# Fitting a minibinder to a crab C-type lectin

How does a small protein hold on to a surface that is part oily and part polar? This site on a C-type lectin from crabs (Eubrachyura) mixes helix, strand and loop, and sets hydrophobic side chains among amides, hydroxyls and backbone groups. A binder has to cover the former without stranding the latter away from water.

The target sequence is: MRGIAALAVASVAVGLASGQTRACQNGFVEVGGECLAFLASYGTWDNQLQSCTMVGGSLAKVTGDLHNAVYQHIIDSELTDKCFWIGGSDRLVEGQWKWENDQTDIPLGGPHWDPCEPEPEGGSSENYLAICPSMYYYKDYPGSSLHYAICQIF

The starting minibinder, 74 residues long, is: MKKYPVKVFMLVDDKGEEKIVEKELEIEAEDAEEAADKALEISEKRFYSPEVKGYLVVAITDDNPALYIGIFKA

The two are predicted to dock like this:
């Protein structure tokens, strides 16, 4: 799949040969049926959430089949040396992980958390989710950590 | 050098309400990363006011459309 993120957008509704892709605004790209942007600058979780909000989205809800699609996109785009903040946190109630965009629960354990390690590991000081090399499972980090980010328009 | 379209998103505190203001620039640069850096510099110099709380710049490449460069200034 080759696309210029910038702007096949305006014509996608009528698609070549019915190959429909979701039209994404503001230069977001289609990944796994969702509109995502991979920010190329470091920031805290809060800074990255604000950046995503500024472009009309939120930190990405990287779950279900989208998690695999994001992993594949990271590989295909040669971003494998980067960690990305995503929209999960337990900042409101320790141990209750929720997606920031819609406050739905994030189940513990497989398949999204590393099956070979206790998860989440960080206790009350590591309240935010990122995905990092090499397998891009969920892992908790302090909100002050500096990571890249994945934004999503819902 | 190529010309890159760059969108600049500005977070502005307008009378206690946060609003997003969009600007578009055309930047001559060697690549999209340089274009985004230049666009941020231009934005800080030309669009700054006390009400502006931050900037996010987005430059899109012909060759790597997934590359977005954002800087949030607290």
């Amino acid at each position: 799949m080759r696309g210029i993120a910038a702007l096949a957008v305006a014509s996608v509704a009528v698609g070549l040969a019915s190959g429909q892709t979701r039209a994404c605004q503001n230069g977001f790209v289609e990944v796994g049926g969702e509109c995502l942007a991979f920010l190329a600058s470091y920031g805290t979780w809060d800074n990255q959430l604000q950046s995503c909000t500024m472009v009309g989205g939120s930190l990405a809800k990287v779950t279900g089949d989208l998690h695999n699609a994001v992993y594949q996109h990271i590989i295909d785009s040669e971003l494998t040396d980067k960690c990305f903040w995503i929209g999960g946190s337990d900042r409101l109630v320790e141990g209750q992980w929720k997606w920031e965009n819609d406050q739905t629960d994030i189940p513990l354990g497989g398949p999204h958390w590393d099956p070979c390690e206790p998860e989440p590991e960080g206790g009350s000081s590591e309240n935010y989710l990122a995905i990092c090399p090499s397998m891009y499972y969920y892992k908790d980090y302090p909100g002050s950590s500096l990571h890249y980010a994945i934004c999503q328009i819902f | 050098m190529k010309k890159y379209p760059v969108k600049v998103f500005m977070l502005v505190d307008d009378k206690g309400e946060e609003k997003i203001v969009e600007k578009e620039l055309e930047i001559e640069a060697e690549d999209a990363e340089e274009a985004a850096d230049k666009a941020l510099e231009i934005s800080e110099k030309r669009f700054y006011s006390p009400e502006v709380k931050g900037y996010l710049v987005v430059a899109i490449t012909d060759d790597n459309p997934a590359l977005y460069i954002g800087i949030f200034k607290a």

All structures and outcomes here come from computation, and none from measurement. Each variant carries substitutions in the binder and is compared with the parent, the best design up to that point.

## The binder's first and fourth strands

What does F72H do in the fourth strand? The starting design has no reliable docked position, so Phe72 has no known partners. Predicted binding is about the same, and the parent stays. His72 lies against the target's Gln50 and hydrogen-bonds to it, to no clear benefit.

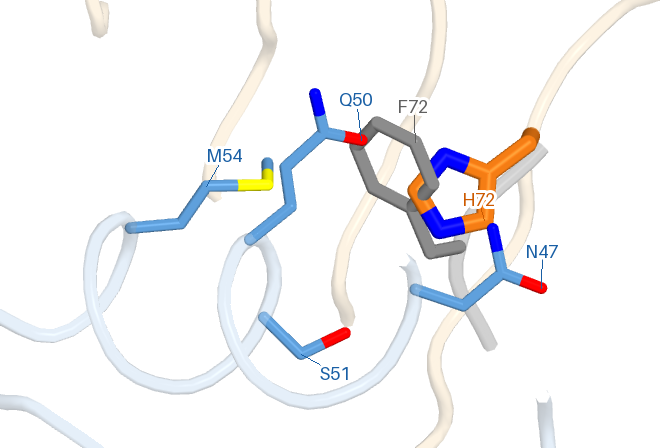
F72H near target Asn47, Gln50, Ser51 and Met54, with the old side chain gray, the new one orange and target residues blue. The close-ups each come from a single predicted structure, whose polar contacts are dashed; the text goes by what most predictions agree on, which may be fewer bonds.

How does the first strand take F9E, an acid in place of a ring with no established contacts? The substitution is predicted to impair binding and is dropped. The variant does not dock convincingly either, so no contact explains the loss.

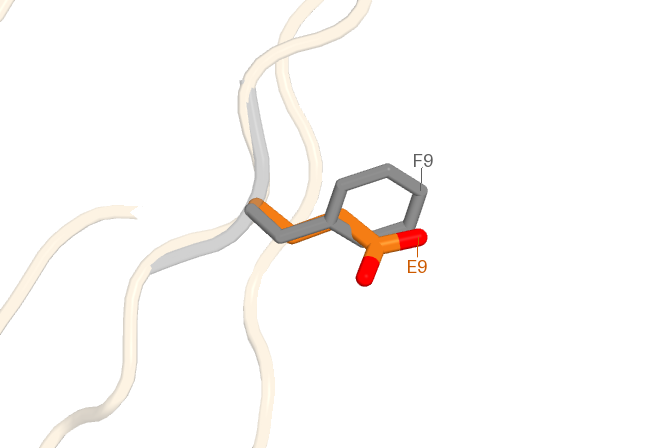
F9E, with the old binder laid onto the new pose and no target residue close enough to draw.

What about A66N, which gives the fourth strand an amide where alanine had no assignable partner? The modelled interface deteriorates, and Ala66 stays. Placement remains too uncertain to suggest a cause.

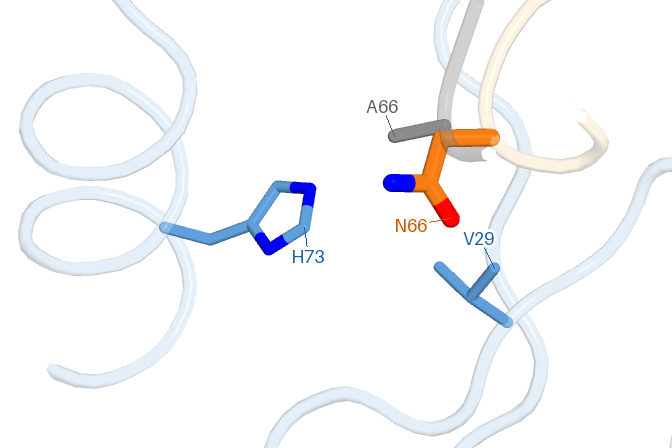
A66N with target Val29 and His73.

Does branching matter in L11I? The partners of Leu11, in the first strand, are likewise unknown. Isoleucine is predicted to impair binding and is set aside. Without a dependable pose, the reason stays open.

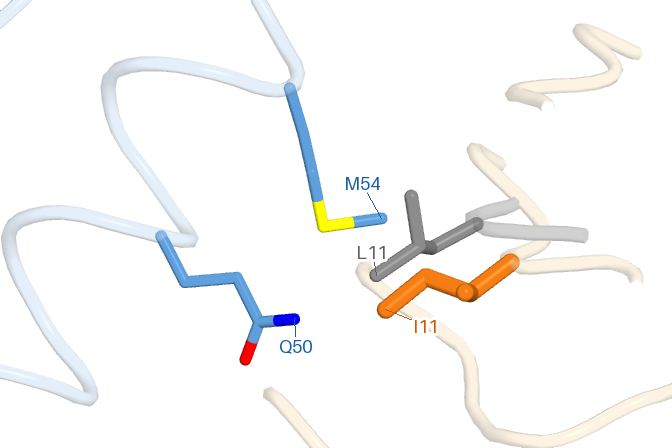
L11I with target Gln50 and Met54.

What happens when Y68F removes a hydroxyl from the fourth strand, where Tyr68 has no settled contacts? The modelled interface improves, and this variant becomes the parent. Phe68 rests against the target's Gly27, Phe28, Ala37 and Leu39, while its backbone hydrogen-bonds to that of Ala40. A plain aromatic ring probably suits this largely nonpolar patch.

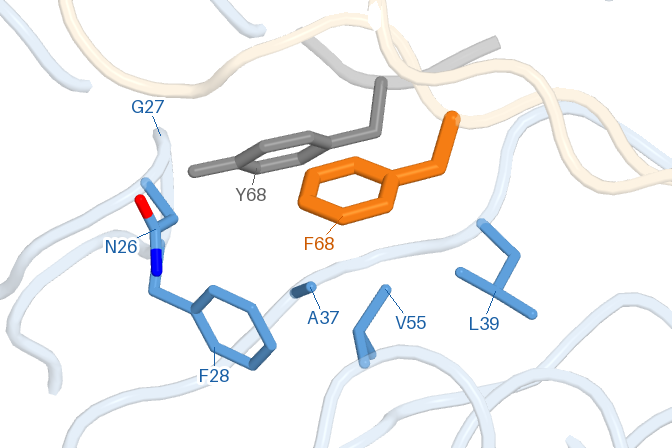
Y68F near target Gly27, Phe28, Ala37 and Leu39, with the old binder laid onto the new pose.

## The target's helix and neighbouring patch

What does L56V do in the third strand, where leucine touches Ser51 and Met54 of the target's helix? It is predicted to improve binding greatly and is carried forward. The binder shifts: Val56 keeps both contacts and adds the target's Val55, which the binder's Phe68 now reaches too. The shorter side chain may let the sheet sit more snugly on the helix.

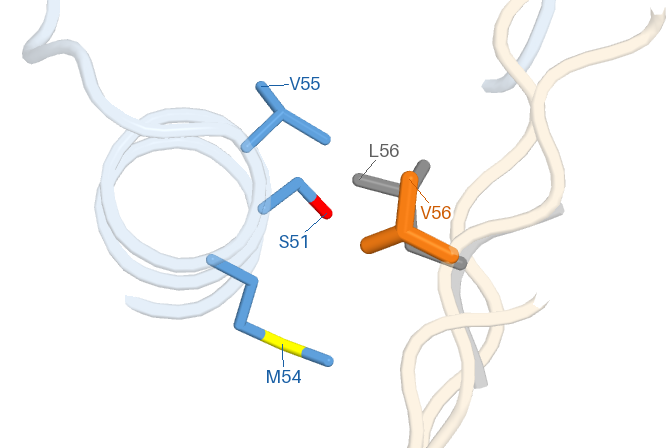
L56V with target Ser51, Met54 and Val55.

How does a flexible chain compare with a ring in F68M? Phe68 now contacts the target's Gly27, Phe28, Ala37, Leu39 and Val55. The modelled interface deteriorates sharply, so phenylalanine stays. In a shifted pose, Met68 keeps the backbone bond but loses Gly27 and Phe28. Being hydrophobic seems insufficient here without the ring's breadth.

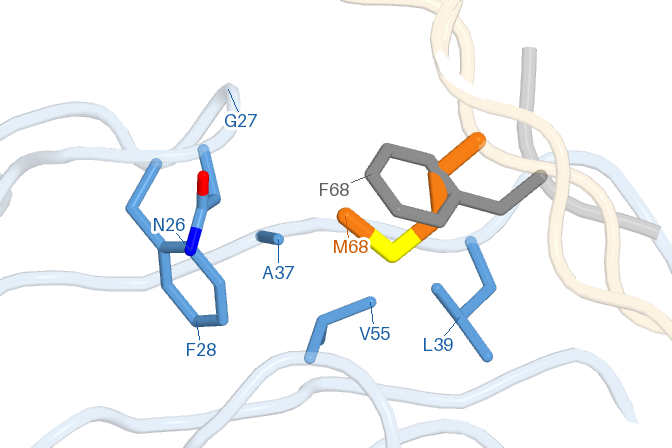
F68M with target Gly27, Phe28, Ala37, Leu39 and Val55.

What comes of pairing P65G with G70S in the fourth strand? Pro65 touches the target's Val29, and the backbone of Gly70 hydrogen-bonds to the target's Ser41. Together they are predicted to improve binding, and both enter the parent. Ser70 keeps that bond and adds others to Ser41 and Ser51, while Gly65 makes no steady contact. The binder's Leu67 lets go of target Ala40, and Phe68 of target Val55. The new hydrogen bonds plausibly outweigh these losses, but neither substitution is tested alone.

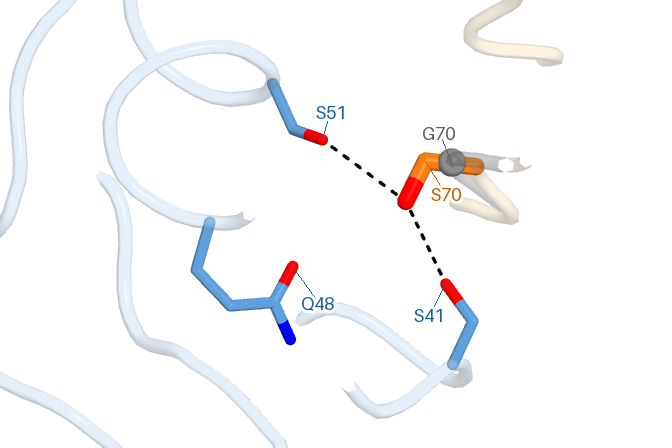
G70S with target Ser41, Gln48 and Ser51.

How do F9D and L11Y fare together? Both positions face the target's helix, Phe9 at Met54 and Val55, and Leu11 at Gln50 and Met54. Predicted binding is severely impaired, and the pair is discarded. The variant no longer docks reliably. A charge beside nonpolar residues could be responsible, as could the bulkier tyrosine.

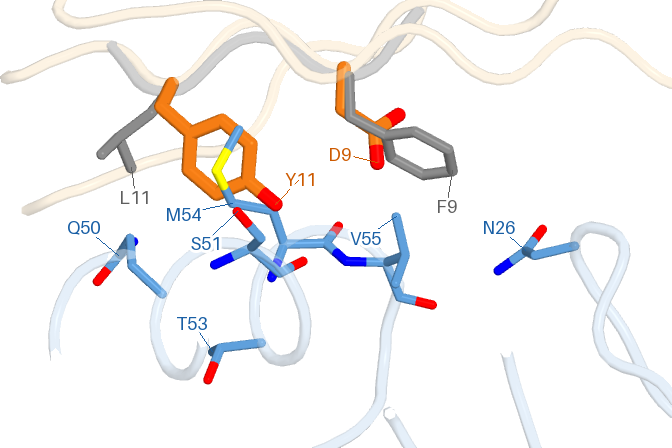
F9D and L11Y near target Gln50, Met54 and Val55, with the variant laid onto the earlier design's pose.

What if F9L and F68A replace two rings at once? Phe9 covers the target's Met54 and Val55, and Phe68 the patch around target Phe28 and Leu39. The modelled interface deteriorates badly, and the parent stands. No trustworthy pose remains, perhaps because so much nonpolar surface is gone, though the blame cannot be divided.

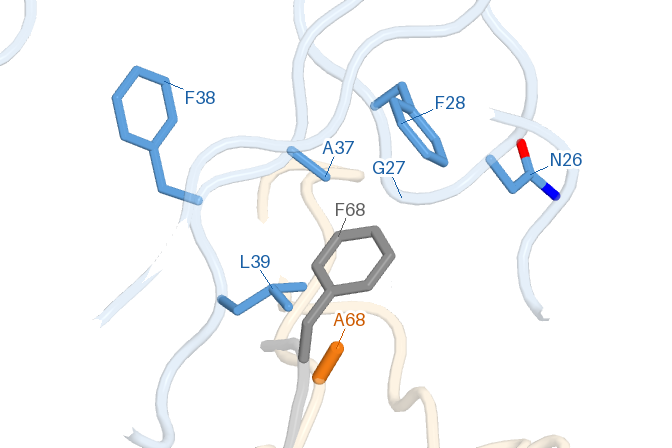
F68A with target Gly27, Phe28, Ala37 and Leu39.

## Around the rim

What does I69L change at a fourth-strand residue that only grazes the target's Ala40 and Ser41? It is predicted to impair binding and is not kept. Leu69 meets Ala40 more fully and the binder's Phe68 regains target Val55, but the binder's Lys7 loses its hydrogen bond to target Asn26. Isoleucine, branched close to the backbone, may support the strand better.

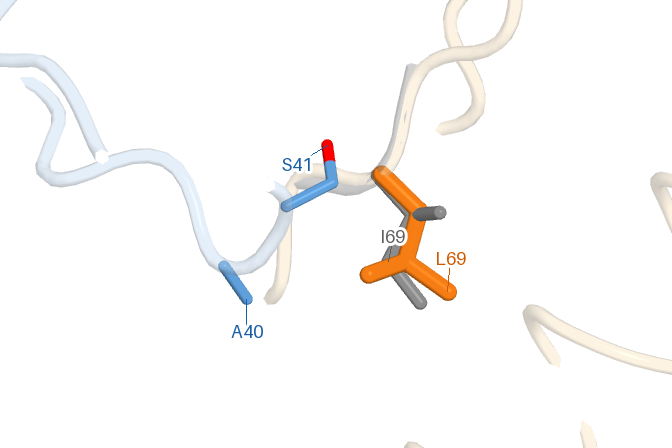
I69L with target Ala40 and Ser41.

What follows when G54F adds a ring to the third strand? The binder's Gly54 just brushes the target's Met54. The modelled interface deteriorates markedly, so glycine stays. Phe54 reaches the target's Asn47, Gln50, Ser51 and Met54, but the binder's Phe72 loses Gln50 and Ser51, and the bond from Lys7 to target Asn26 disappears. The new ring seems to compete for surface that Phe72 already covers.

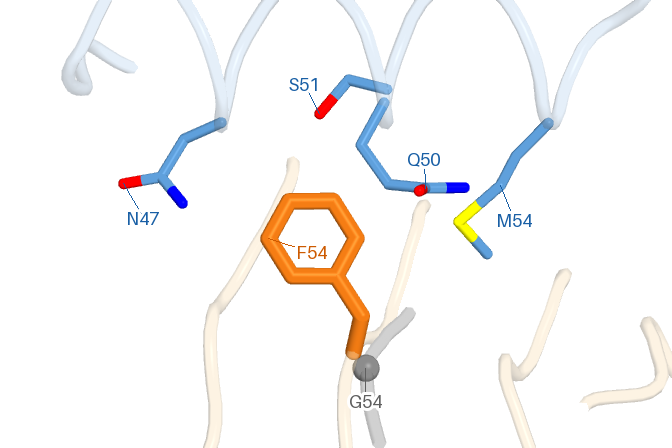
G54F with target Asn47, Gln50, Ser51 and Met54.

What of E18Q with I69Y? Glu18, in the second strand, skims the target's Gln50, much as Ile69 skims target Ala40 and Ser41. The combination is predicted to impair binding and is left behind. Gln18 still only skims Gln50, Tyr69 only Ser41, and the binder's Leu67 regains target Ala40. These small changes do not explain the result.

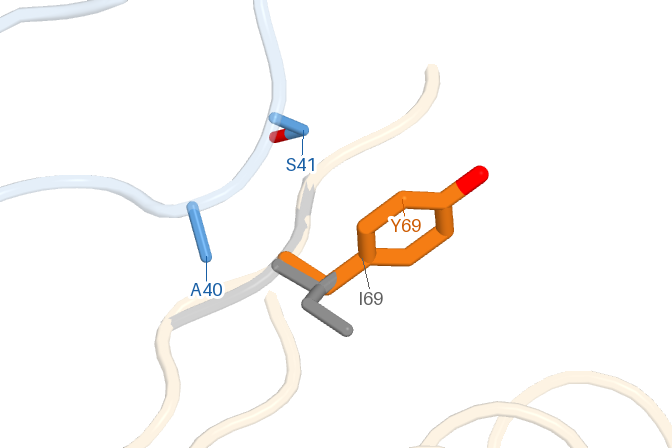
I69Y with target Ala40 and Ser41.

## The nonpolar face

How does F9I combine with F68Y? Phe9 lies on the target's Met54 and Val55, and Phe68 on target Gly27, Phe28, Ala37 and Leu39. A large deterioration of the modelled interface follows, and both phenylalanines stay. Ile9 keeps only Met54, and the binder's Val56 also loses Val55. Tyr68 gains Val55 and a hydrogen bond to the backbone of target Asn26, but leaves Gly27. Poorer coverage of the helix may contribute, and so may the hydroxyl, whose earlier removal helped.

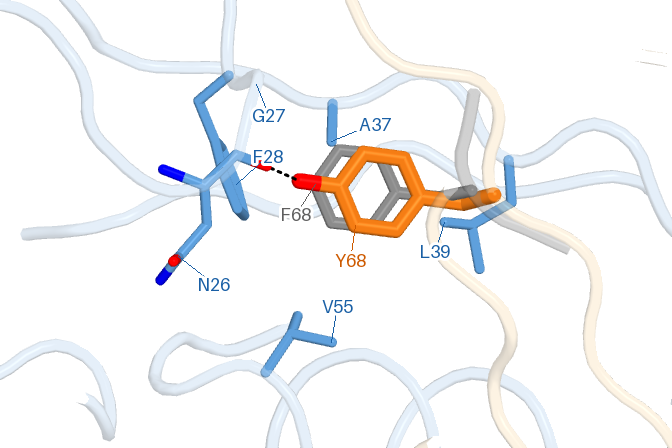
F68Y near target Asn26, Gly27, Phe28 and Val55, with the old binder laid onto the new pose.

And I20E together with F68M? Ile20, in the second strand, touches the target's Met54, while Phe68 occupies its usual patch. The pair is predicted to impair binding greatly and is rejected. The binder shifts, leaving Glu20 against target Ile4 and Met54. Met68 trades the target's Gly27, Phe28 and Ala37 for Ser51 and Val55, and the binder's Phe72 loses Ser51. F68M alone was already very costly in an earlier parent, so the glutamate's share is unclear.

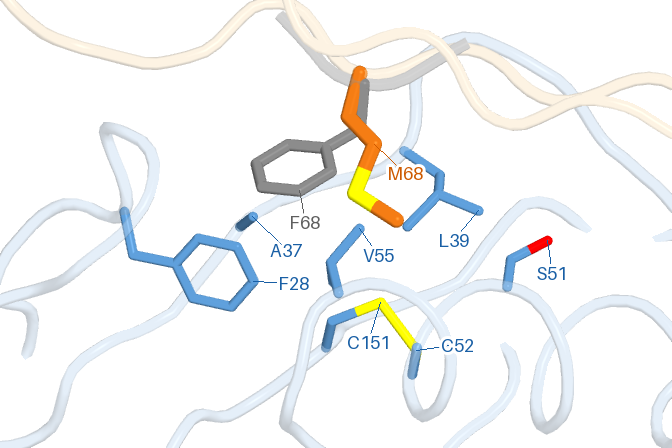
F68M near target Phe28, Leu39, Ser51 and Val55, with the old binder laid onto the new pose.

## The second and fourth strands

Does N64G matter, when Asn64 in the fourth strand has no steady contact with the target? The modelled interface deteriorates, and asparagine is retained. Gly64 has no steady partner either, yet the bond between the binder's Lys7 and target Asn26 is lost. The effect may travel indirectly through the backbone.

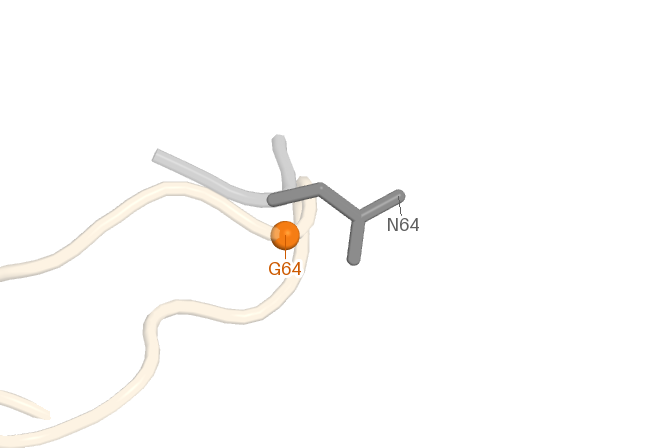
N64G, with no target residue close enough to draw.

What happens when I20V trims one carbon from a side chain touching the target's Met54? Predicted binding is essentially unchanged, and the parent keeps isoleucine. Val20 still reaches Met54, so the extra carbon appears dispensable.

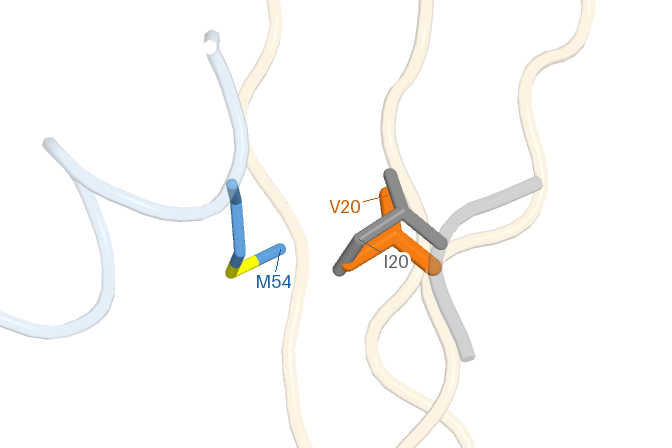
I20V with target Met54.

How about I69A, given isoleucine's light touch on the target's Ala40 and Ser41? Binding is predicted to be strongly impaired, so Ile69 stays. The pose shifts, with Ala69 grazing only Ser41 and the binder's Leu67 picking up target Ala40. Since leucine and tyrosine also appear in poorer variants, isoleucine may serve mainly to brace the strand between the binder's Phe68 and Ser70.

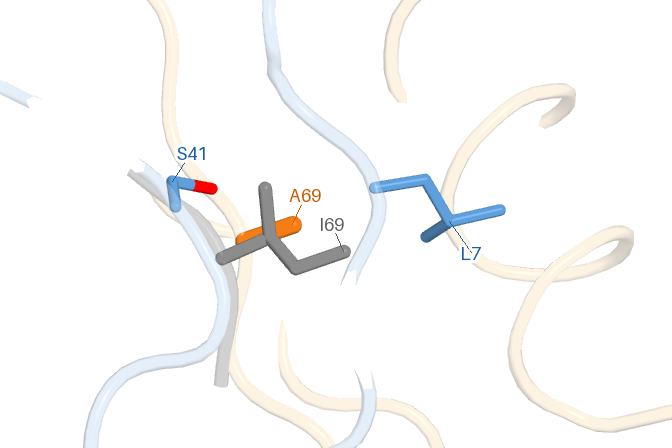
I69A near target Leu7 and Ser41, with the old binder laid onto the new pose.

What does A66G do where alanine leans on the target's Gly27? The modelled interface improves, and the substitution is kept. Gly66 forms a backbone-to-backbone hydrogen bond with Gly27, and the binder's Phe68 regains target Val55. Having no side chain probably lets the backbone approach this loop, which would also fit the earlier setback with asparagine.

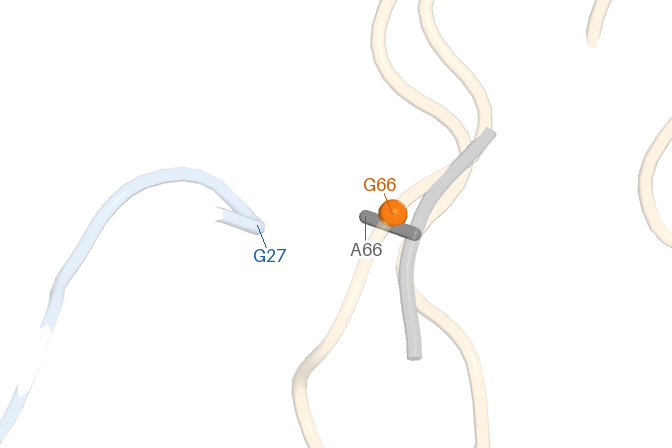
A66G with target Gly27.

## The whole interface

That variant is the best overall, carrying L56V, P65G, A66G, Y68F and G70S. It docks with confidence and is predicted to bind far better than the starting design.

Its sequence is: MKKYPVKVFMLVDDKGEEKIVEKELEIEAEDAEEAADKALEISEKRFYSPEVKGYVVVAITDDNGGLFISIFKA

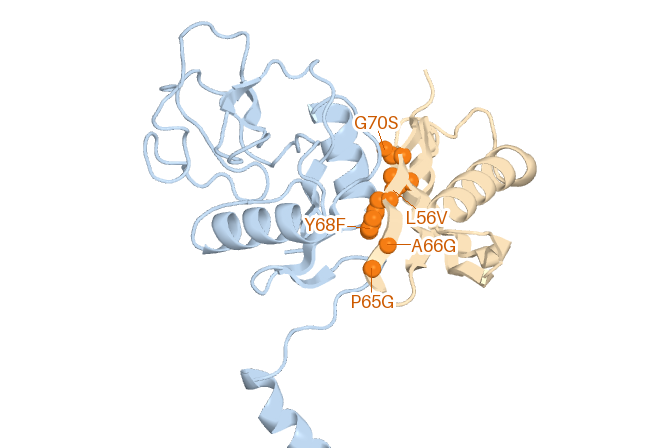
The final complex, with the target pale blue, the binder pale orange and side chains that differ from the start as orange spheres.

The predictions favor a binder that covers two neighbouring nonpolar areas. Phenylalanine at binder position 68 spans the target's Gly27, Phe28, Ala37, Leu39 and Val55. Against the target's helix, centred on Met54, they favor a compact valine at 56, accompanied by Phe9, Leu11, Phe72 and isoleucine or valine at 20.

Hydrogen bonds appear to hold this face in register. The binder's backbone at 66 and 68 pairs with target Gly27 and Ala40, a small hydroxyl at 70 reaches target Ser41 and Ser51, and Lys7 meets target Asn26. Glycine suits position 66, while Ile69 and Asn64 are worth keeping despite little or no direct contact.

The predictions argue against an acid at binder position 9, a bulky ring at 54, and methionine or tyrosine at 68. They favor a close fit of the whole sheet over added contacts that displace existing ones.